# Interface mutations in a minibinder against a fungal exonuclease domain

The surface covered by the binder combined a helix bearing exposed aromatic side chains with neighboring loops of mixed hydrophobic and charged character. It belonged to an exonuclease domain-containing protein from Agaricomycetes, and the binder was a helical miniprotein of 74 residues. All structures and effects on binding were computed, not measured.

Target sequence: MTTRKPLNLNAGPLVWIDCEMTGLDPSKDKILEIAVLITNGNLDLVDDGIEYVIRTDKKYLDGMDEWCTKQHGFSGLTKACLESQFTLSFVREKVLQYIKEWIPDQRVGVLAGNSVHADRSFLVQEMPDVVNWLHYRIVDVSSIKELHRRWYNKRMPSLSTPQEIKHRALDDIRGSIRELKWYRENIFVSPEALPPPARR

Starting binder: MSLEEEIAASLFEIKDRLGDMYMEGENAESKRLSDRYFELAELFADGKINEELKREVDELYVRVDRAYQEFLAQ

Computed backbone of the complex, before any changes:
């Protein structure tokens, strides 16, 4: 029998989300794919996550700019969107159910990702119940990337493998988690090196 | 690193920077750079890994880096 142990506030759960979209404007563009991975505060995955490609009418795919058209053609997402049987309504219900299963208390899970404020703007439009279940704060790996660039004046080595060249949302999340682990190990002070708390 | 790993690392960095610039909107130069990126990425994905691809990716890297530095200065 499988036992799942939900994550409470003390576990520090992070809800990692990456979306692929038709463009940059959440008021007119659509979410095409959503992937979700959940970790505790130590960045340990609770499972393999979920990923859904959302059935999308050809007119929205044909309306994409050149960048999106080439990217989603290259990755295979455009074809997958035309062939998917999953509606937006189905997907948002499954995403919320998955998050609640691991994080049953409202506002305990913190949204995480890379430039995740952009994804959040789309989620507010198309999956508001997901956003409302989460804490208002975010963990954005791109913020740490910007500080690393400014303070260390050097490049993080590539952590991606050649096999990931055509990968999409779920693999992108795994990459973001690897990047954050790299920052933890290379630019954050380890907890053991911190001075003891001051006496009361 | 192997030749394959070197080319892949450059392609991932090129894509990341192009995506960053795309978030602020496309222009004629960024579209030309993106077109070249996807052309080389298709060759890479098709397994056509050789020194010619390395040279072409290195050339694109320089062009993207220049465009990206100008983008950051805006």
């Amino acid at each position: 029998m499988t036992t799942r142990k939900p994550l409470n506030l003390n576990a520090g759960p992070l809800v990692w989300i990456d979306c692929e979209m038709t463009g940059l404007d959440p008021s007119k563009d659509k979410i095409l794919e959503i992937a979700v991975l959940i970790t505790n505060g130590n960045l340990d995955l609770v499972d393999d996550g979920i990923e859904y490609v959302i059935r999308t009418d050809k007119k929205y795919l044909d309306g994409m700019d050149e960048w999106c058209t080439k990217q989603h053609g290259f990755s295979g997402l455009t074809k997958a969107c035309l062939e998917s049987q999953f509606t937006l309504s189905f997907v948002r219900e499954k995403v919320l159910q998955y998050i609640k299963e691991w994080i049953p208390d409202q506002r305990v899970g913190v949204l995480a990702g890379n430039s995740v404020h952009a994804d959040r703007s789309f989620l507010v439009q198309e999956m508001p119940d997901v956003v409302n279940w989460l804490h208002y704060r975010i963990v954005d790996v791109s913020s740490i990337k910007e500080l690393h660039r400014r303070w260390y004046n050097k490049r993080m080595p590539s952590l991606s493998t050649p096999q990931e060249i055509k990968h999409r949302a779920l693999d992108d999340i795994r990459g973001s988690i690897r990047e954050l682990k790299w920052y933890r190990e290379n630019i954050f002070v380890s907890p053991e090196a911190l001075p003891p708390p001051a006496r009361r | 690193m192997s030749l394959e790993e070197e080319i892949a690392a450059s392609l991932f960095e090129i894509k990341d920077r192009l995506g960053d610039m795309y978030m602020e909107g496309e222009n004629a130069e960024s579209k030309r750079l993106s077109d070249r990126y996807f052309e080389l990425a298709e060759l890479f994905a098709d397994g056509k890994i050789n020194e010619e691809l390395k040279r072409e990716v290195d050339e694109l890297y320089v062009r993207v880096d220049r465009a990206y530095q100008e983008f950051l200065a805006q």

Binder helix 1 ran from target Pro162 and Ile165 to Trp67, Asp65 and Leu24, while helix 2 lay along target Trp67, Lys70, Gln71 and Phe74. Each mutant was made from, and compared with, the running best, initially the starting binder.

## 1. Gly19Phe/Glu42Gln

Gly19Phe/Glu42Gln ranked better and became the running best. Binder Phe19 rested against target Trp67, which glycine had only grazed, and Gln42 kept the contact with target Phe74. Binder Phe12 and Lys15 also reached target His167. Fuller burial of the tryptophan plausibly helped, although neither mutation was tested alone.

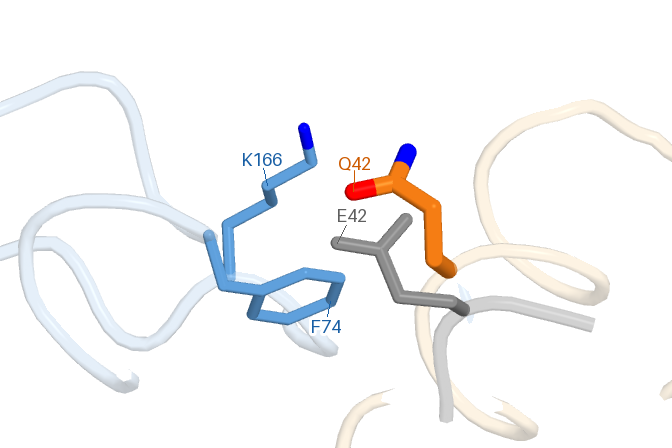
Glu42Gln is shown with the old side chain gray, the new one orange, and target Phe74 and Lys166 blue. These views use one predicted model apiece and draw its polar contacts as dashes; the text counts only contacts that most of the models share.

## 2. Phe12Gln/Tyr22Met

Predicted affinity was lower for Phe12Gln/Tyr22Met. Binder position 12 traded broad packing against target Ser160, Thr161, Glu164, Ile165 and His167 for a hydrogen bond to His167. Binder Met22 retained target Trp67 but lost Leu24 and Asp65. Removing either ring could have been responsible.

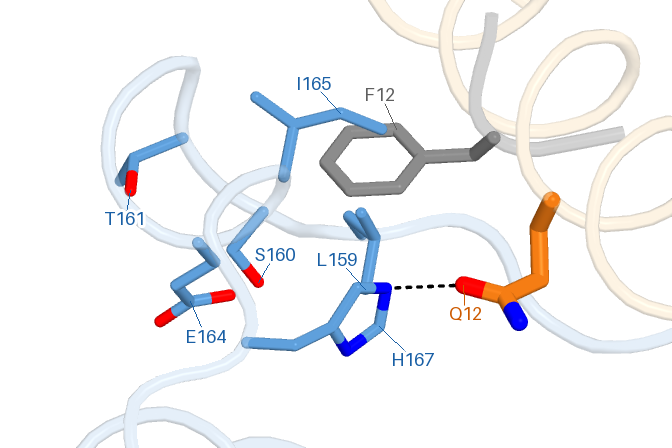
Phe12Gln is shown with target Ser160, Thr161, Glu164, Ile165 and His167.

## 3. Gln42Ile/Ala45Glu

Gln42Ile/Ala45Glu was computed to be unfavorable. Both binder positions still touched target Phe74, and Glu45 also reached target Lys166, without forming a salt bridge. The contacts did not explain the decline.

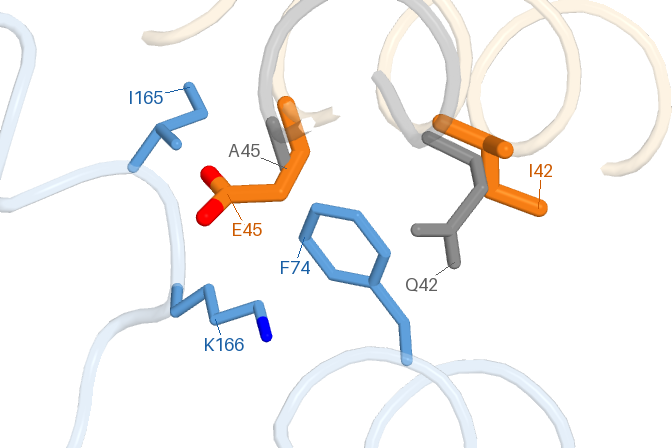
Gln42Ile/Ala45Glu is shown with target Phe74, Ile165 and Lys166.

## 4. Tyr22Gln

Tyr22Gln ranked far worse. The tyrosine had spanned target Leu24, Asp65 and Trp67 and hydrogen-bonded to Asp65, whereas glutamine touched only Trp67. A smaller, flexible amide apparently could not replace a ring that supplied both packing surface and a well-placed hydroxyl.

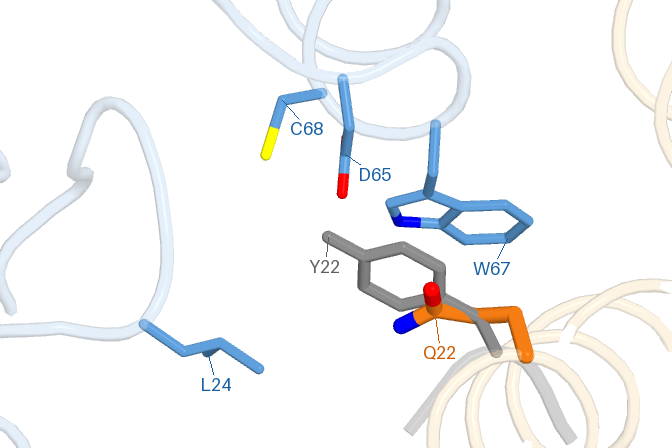
Tyr22Gln appears beside target Leu24, Asp65, Trp67 and Cys68.

## 5. Tyr22Arg

With Tyr22Arg, predicted affinity was lower. Arginine preserved contact with target Leu24 and Trp67 and formed a salt bridge to Asp65. This may explain why it cost less than glutamine, though the charge pair did not make up for the tyrosine.

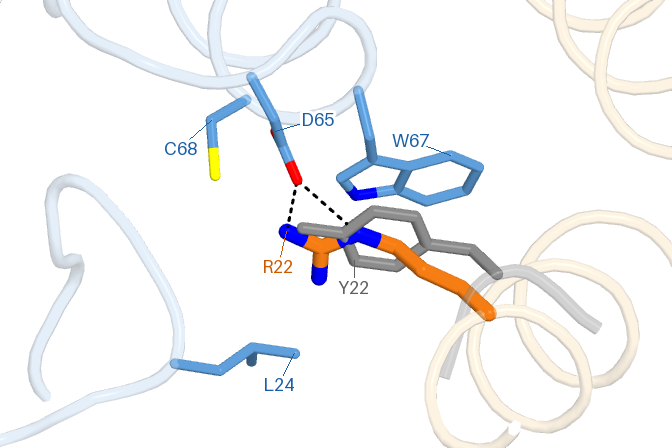
Tyr22Arg appears beside target Leu24, Asp65, Trp67 and Cys68.

## 6. Phe19Tyr

Phe19Tyr ranked about the same and was not kept. Either ring lay against target Trp67, and the added hydroxyl found no partner, suggesting that the aromatic surface was what counted.

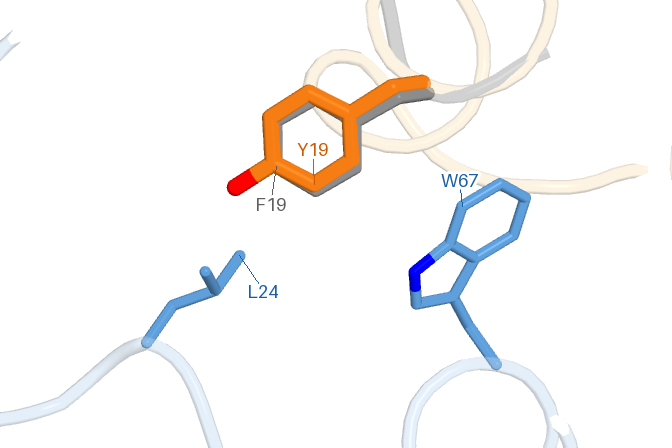
Phe19Tyr is drawn with target Leu24 and Trp67.

## 7. Lys15Thr

Lys15Thr was computed to be neutral, so lysine stayed. The lysine had contacted target Trp67 and His167 and hydrogen-bonded to Gln71, while threonine merely brushed the two rings. Those interactions seemingly brought little net benefit, perhaps because partly burying a charge is costly.

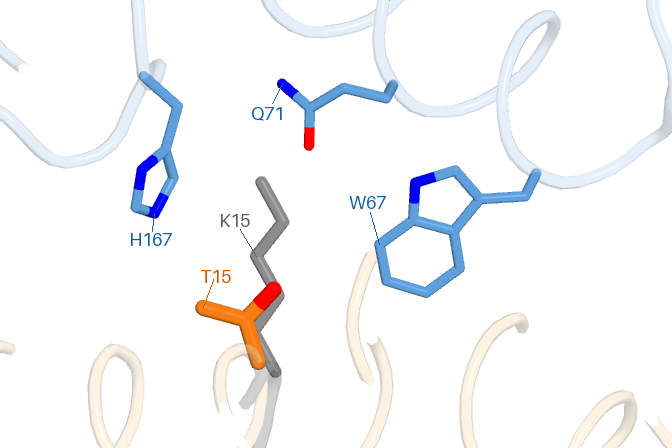
Lys15Thr is drawn with target Trp67, Gln71 and His167.

## 8. Met23Leu/Phe38Asp

Met23Leu/Phe38Asp ranked far worse, and the binder could not be placed reliably on the target. Previously, binder Met23 had touched target Leu24, and binder Phe38 had sat among target Trp67, Lys70, Gln71 and Phe74. A carboxylate in that largely hydrophobic site was the likelier cause, but the mutations were not separated.

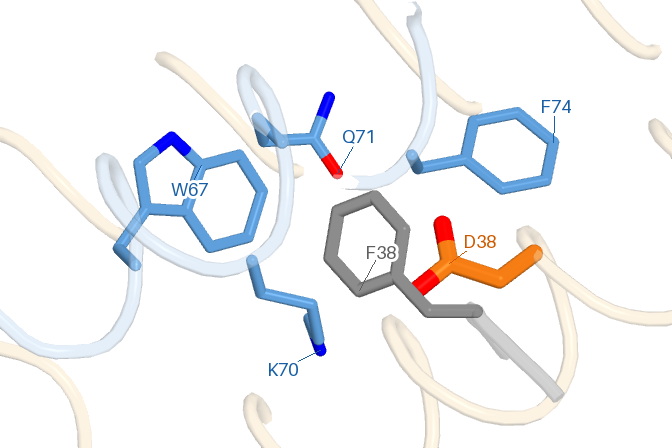
Phe38Asp is shown with target Trp67, Lys70, Gln71 and Phe74.

## 9. Met23Arg/Ser34Ala

Predicted affinity was higher for Met23Arg/Ser34Ala, which became the running best. Arginine maintained the contact with target Leu24, and alanine stayed against target Trp67 while giving up serine's hydrogen bond to Lys70. Target Glu66 lost both a repulsive approach by binder Glu26 and a salt bridge with binder Lys31. These mixed changes did not clearly account for the gain or single out either mutation.

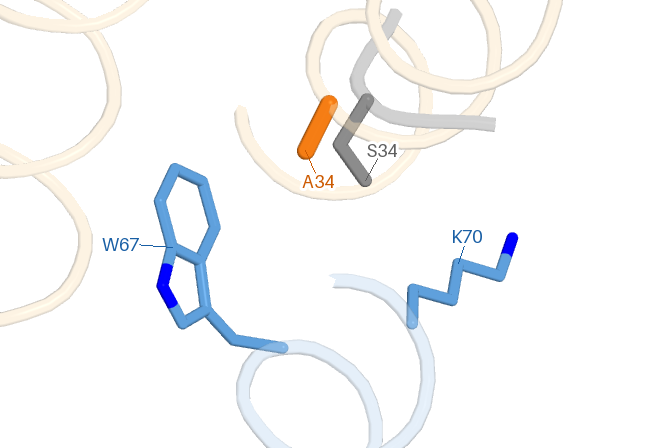
Ser34Ala appears beside target Trp67 and Lys70.

## 10. Glu13His/Ala41Trp

Glu13His/Ala41Trp was computed to be strongly unfavorable. Histidine lost the glutamate's marginal contact with target Arg155. Tryptophan reached target Gln71, Ser75 and Lys166 as well as Phe74, but binder Phe12 lost target Thr161, Glu164 and His167. The bulky ring may have wedged that loop away from the binder.

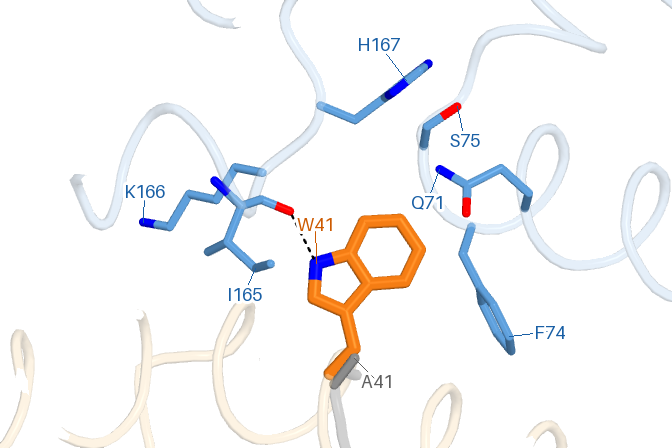
Ala41Trp is drawn with target Gln71, Phe74, Ser75 and Lys166.

## 11. Phe19Arg/Tyr61Asp

Predicted affinity was far lower for Phe19Arg/Tyr61Asp. Binder Arg19 still met target Trp67, while position 61, on binder helix 3, lost a faint contact with target Arg155. Arginine may have been a poorer partner for the tryptophan, or aspartate may have destabilized the binder's own helix.

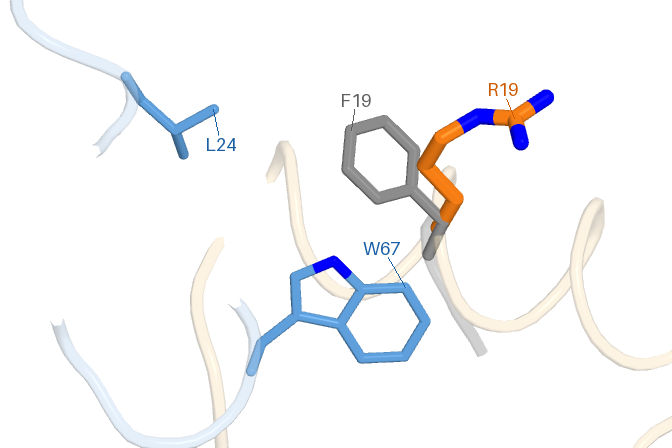
Phe19Arg is shown with target Leu24 and Trp67.

## 12. Phe19Lys

Phe19Lys ranked far worse. Lysine scarcely reached target Trp67, and binder Tyr22 lost its hold on target Leu24 and Asp65, including the hydrogen bond. The phenylalanine therefore appeared both to cover the tryptophan and to support the tyrosine one helical turn away.

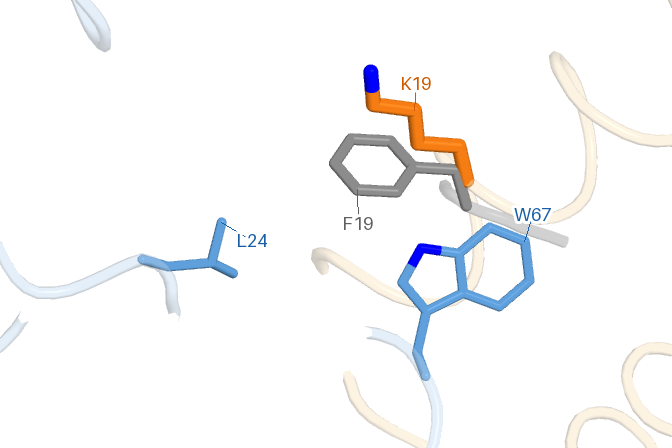
Phe19Lys is shown with target Leu24 and Trp67.

## 13. Tyr22Ala/Gln42Phe

The computed effect of Tyr22Ala/Gln42Phe was highly unfavorable. Alanine kept none of the tyrosine's contacts with target Leu24, Asp65 and Trp67, and phenylalanine, like glutamine, touched only target Phe74. The earlier single mutants at binder position 22 pointed to the missing tyrosine as the probable cause.

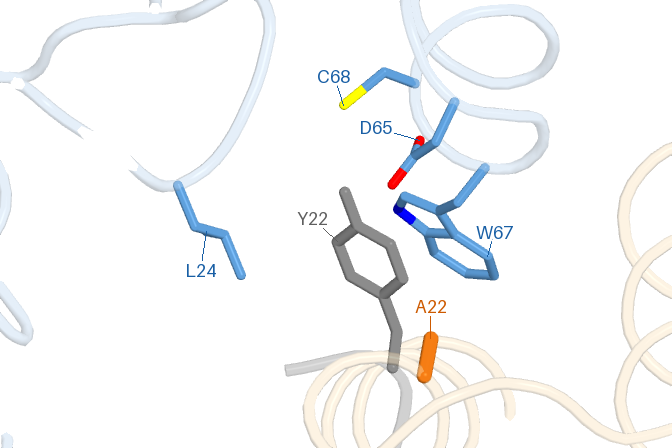
Tyr22Ala appears beside target Leu24, Asp65, Trp67 and Cys68.

## 14. Phe38Gln

Phe38Gln sharply lowered predicted affinity. Glutamine retained target Lys70 but lost Trp67 and Gln71, and binder Lys15 also parted from target Trp67. Even an uncharged polar replacement was costly, implying that this site favored a large hydrophobic side chain.

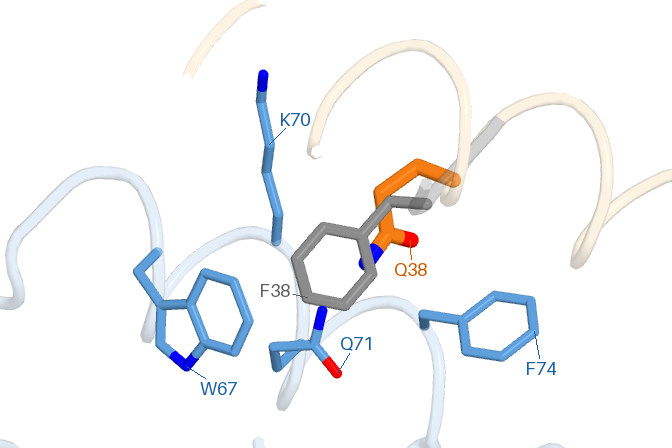
Phe38Gln is drawn with target Trp67, Lys70, Gln71 and Phe74.

## 15. Ala8Val

Ala8Val left predicted affinity essentially unchanged and was not carried forward. Valine touched target Ile165 in addition to Pro162, but binder Phe12 lost target Thr161 and binder Lys15 lost target His167. The gain and losses may have cancelled.

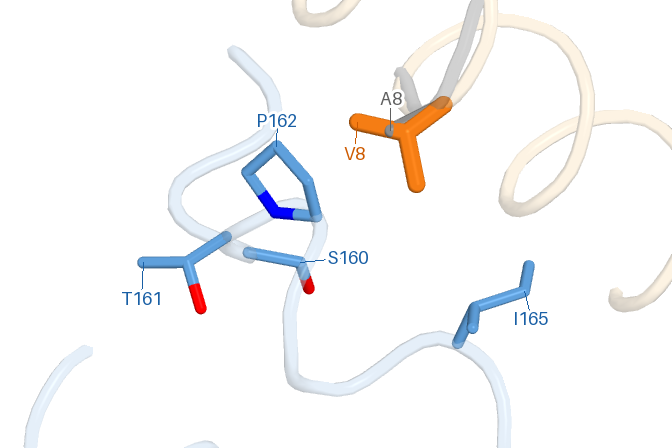
Ala8Val is shown with target Ser160, Thr161, Pro162 and Ile165.

## 16. Tyr37Thr

Tyr37Thr ranked far worse. The tyrosine had only skimmed target Ile165 and His167, and threonine made no stable contact, so direct interactions hardly explained so large a penalty. Contacts shifted at binder Phe12, Lys15 and Phe19, suggesting that the ring had braced helix 1.

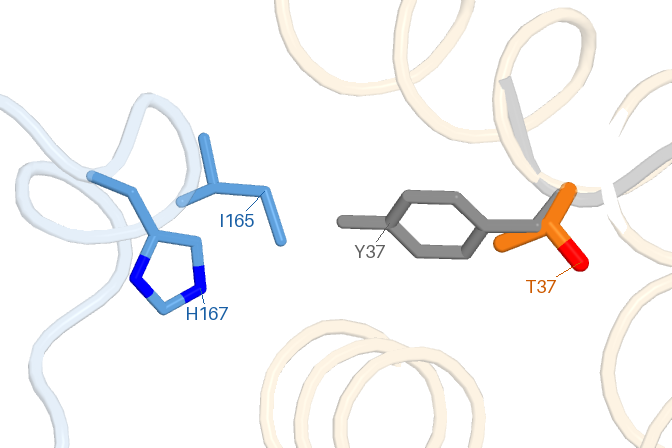
Tyr37Thr appears beside target Ile165 and His167.

## 17. Ala8Met/Lys15Leu

Ala8Met/Lys15Leu was computed to be unfavorable. Methionine extended from target Pro162 to Ser160 and Thr161, while binder Glu4 lost target Pro162. Leucine kept target Trp67 and His167 but not the hydrogen bond to Gln71. Because Lys15Thr had shed that bond harmlessly, crowding by methionine or a poor leucine fit seemed more plausible.

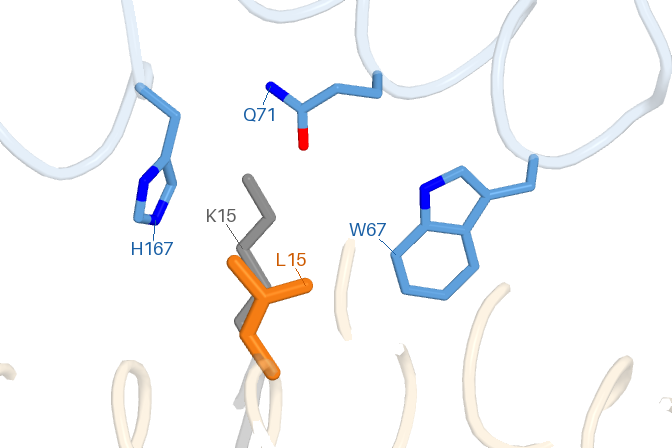
Lys15Leu is drawn with target Trp67, Gln71 and His167.

## 18. Lys15Tyr

Lys15Tyr ranked better and became the running best. Tyrosine contacted target Trp67 and His167, as lysine had, without the hydrogen bond to Gln71. A rigid, uncharged ring probably complemented these aromatic side chains better than flexible lysine or short threonine.

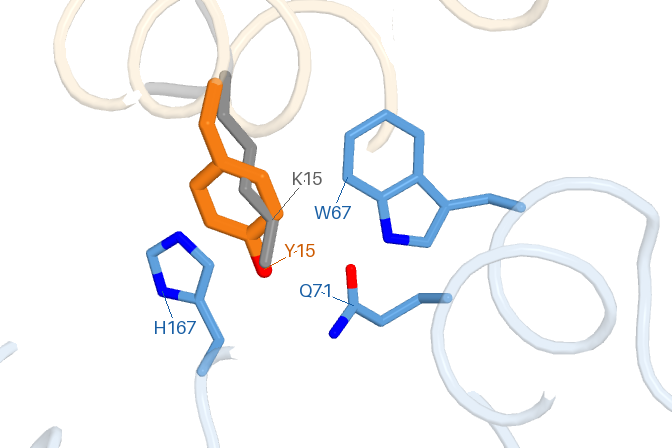
Lys15Tyr is drawn with target Trp67, Gln71 and His167.

## The best design

The best design overall carried Lys15Tyr/Gly19Phe/Met23Arg/Ser34Ala/Glu42Gln. It ranked far better than the starting binder, and its interface was predicted with confidence.

Final binder: MSLEEEIAASLFEIYDRLFDMYREGENAESKRLADRYFELAQLFADGKINEELKREVDELYVRVDRAYQEFLAQ

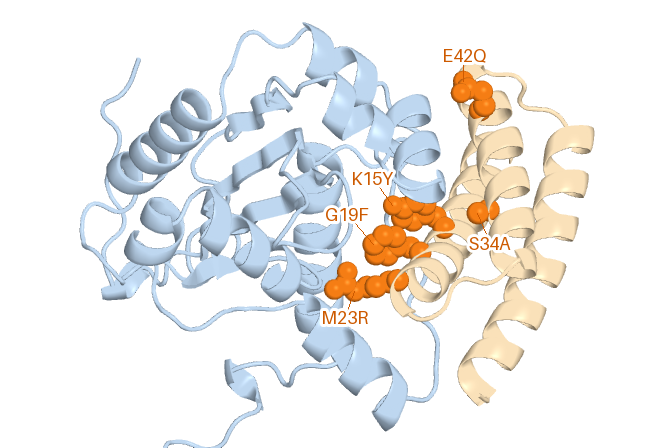
The final complex is shown with the target pale blue, the binder pale orange, and side chains differing from the start as orange spheres.

## What the target wanted from a binder

The predictions favored aromatic side chains around target Trp67: tyrosine at binder position 15, phenylalanine or tyrosine at 19, tyrosine at 22 and phenylalanine at 38. Binder Tyr22 also supplied a hydrogen bond to target Asp65. Binder Tyr37 was favored despite little direct contact, and Phe12 covered the target loop from Ser160 to His167, although it was never mutated alone.

Binder Arg23, Ala34 and Gln42 suited the interface, but each arrived in a double mutant. Position 8 accepted alanine or valine, while mutants enlarging Ala41 or Ala45, each with a second mutation, ranked lower. Above all, the predictions argued against replacing the rings at binder positions 19, 22, 37 and 38 with charged or smaller polar side chains, even in exchange for a salt bridge.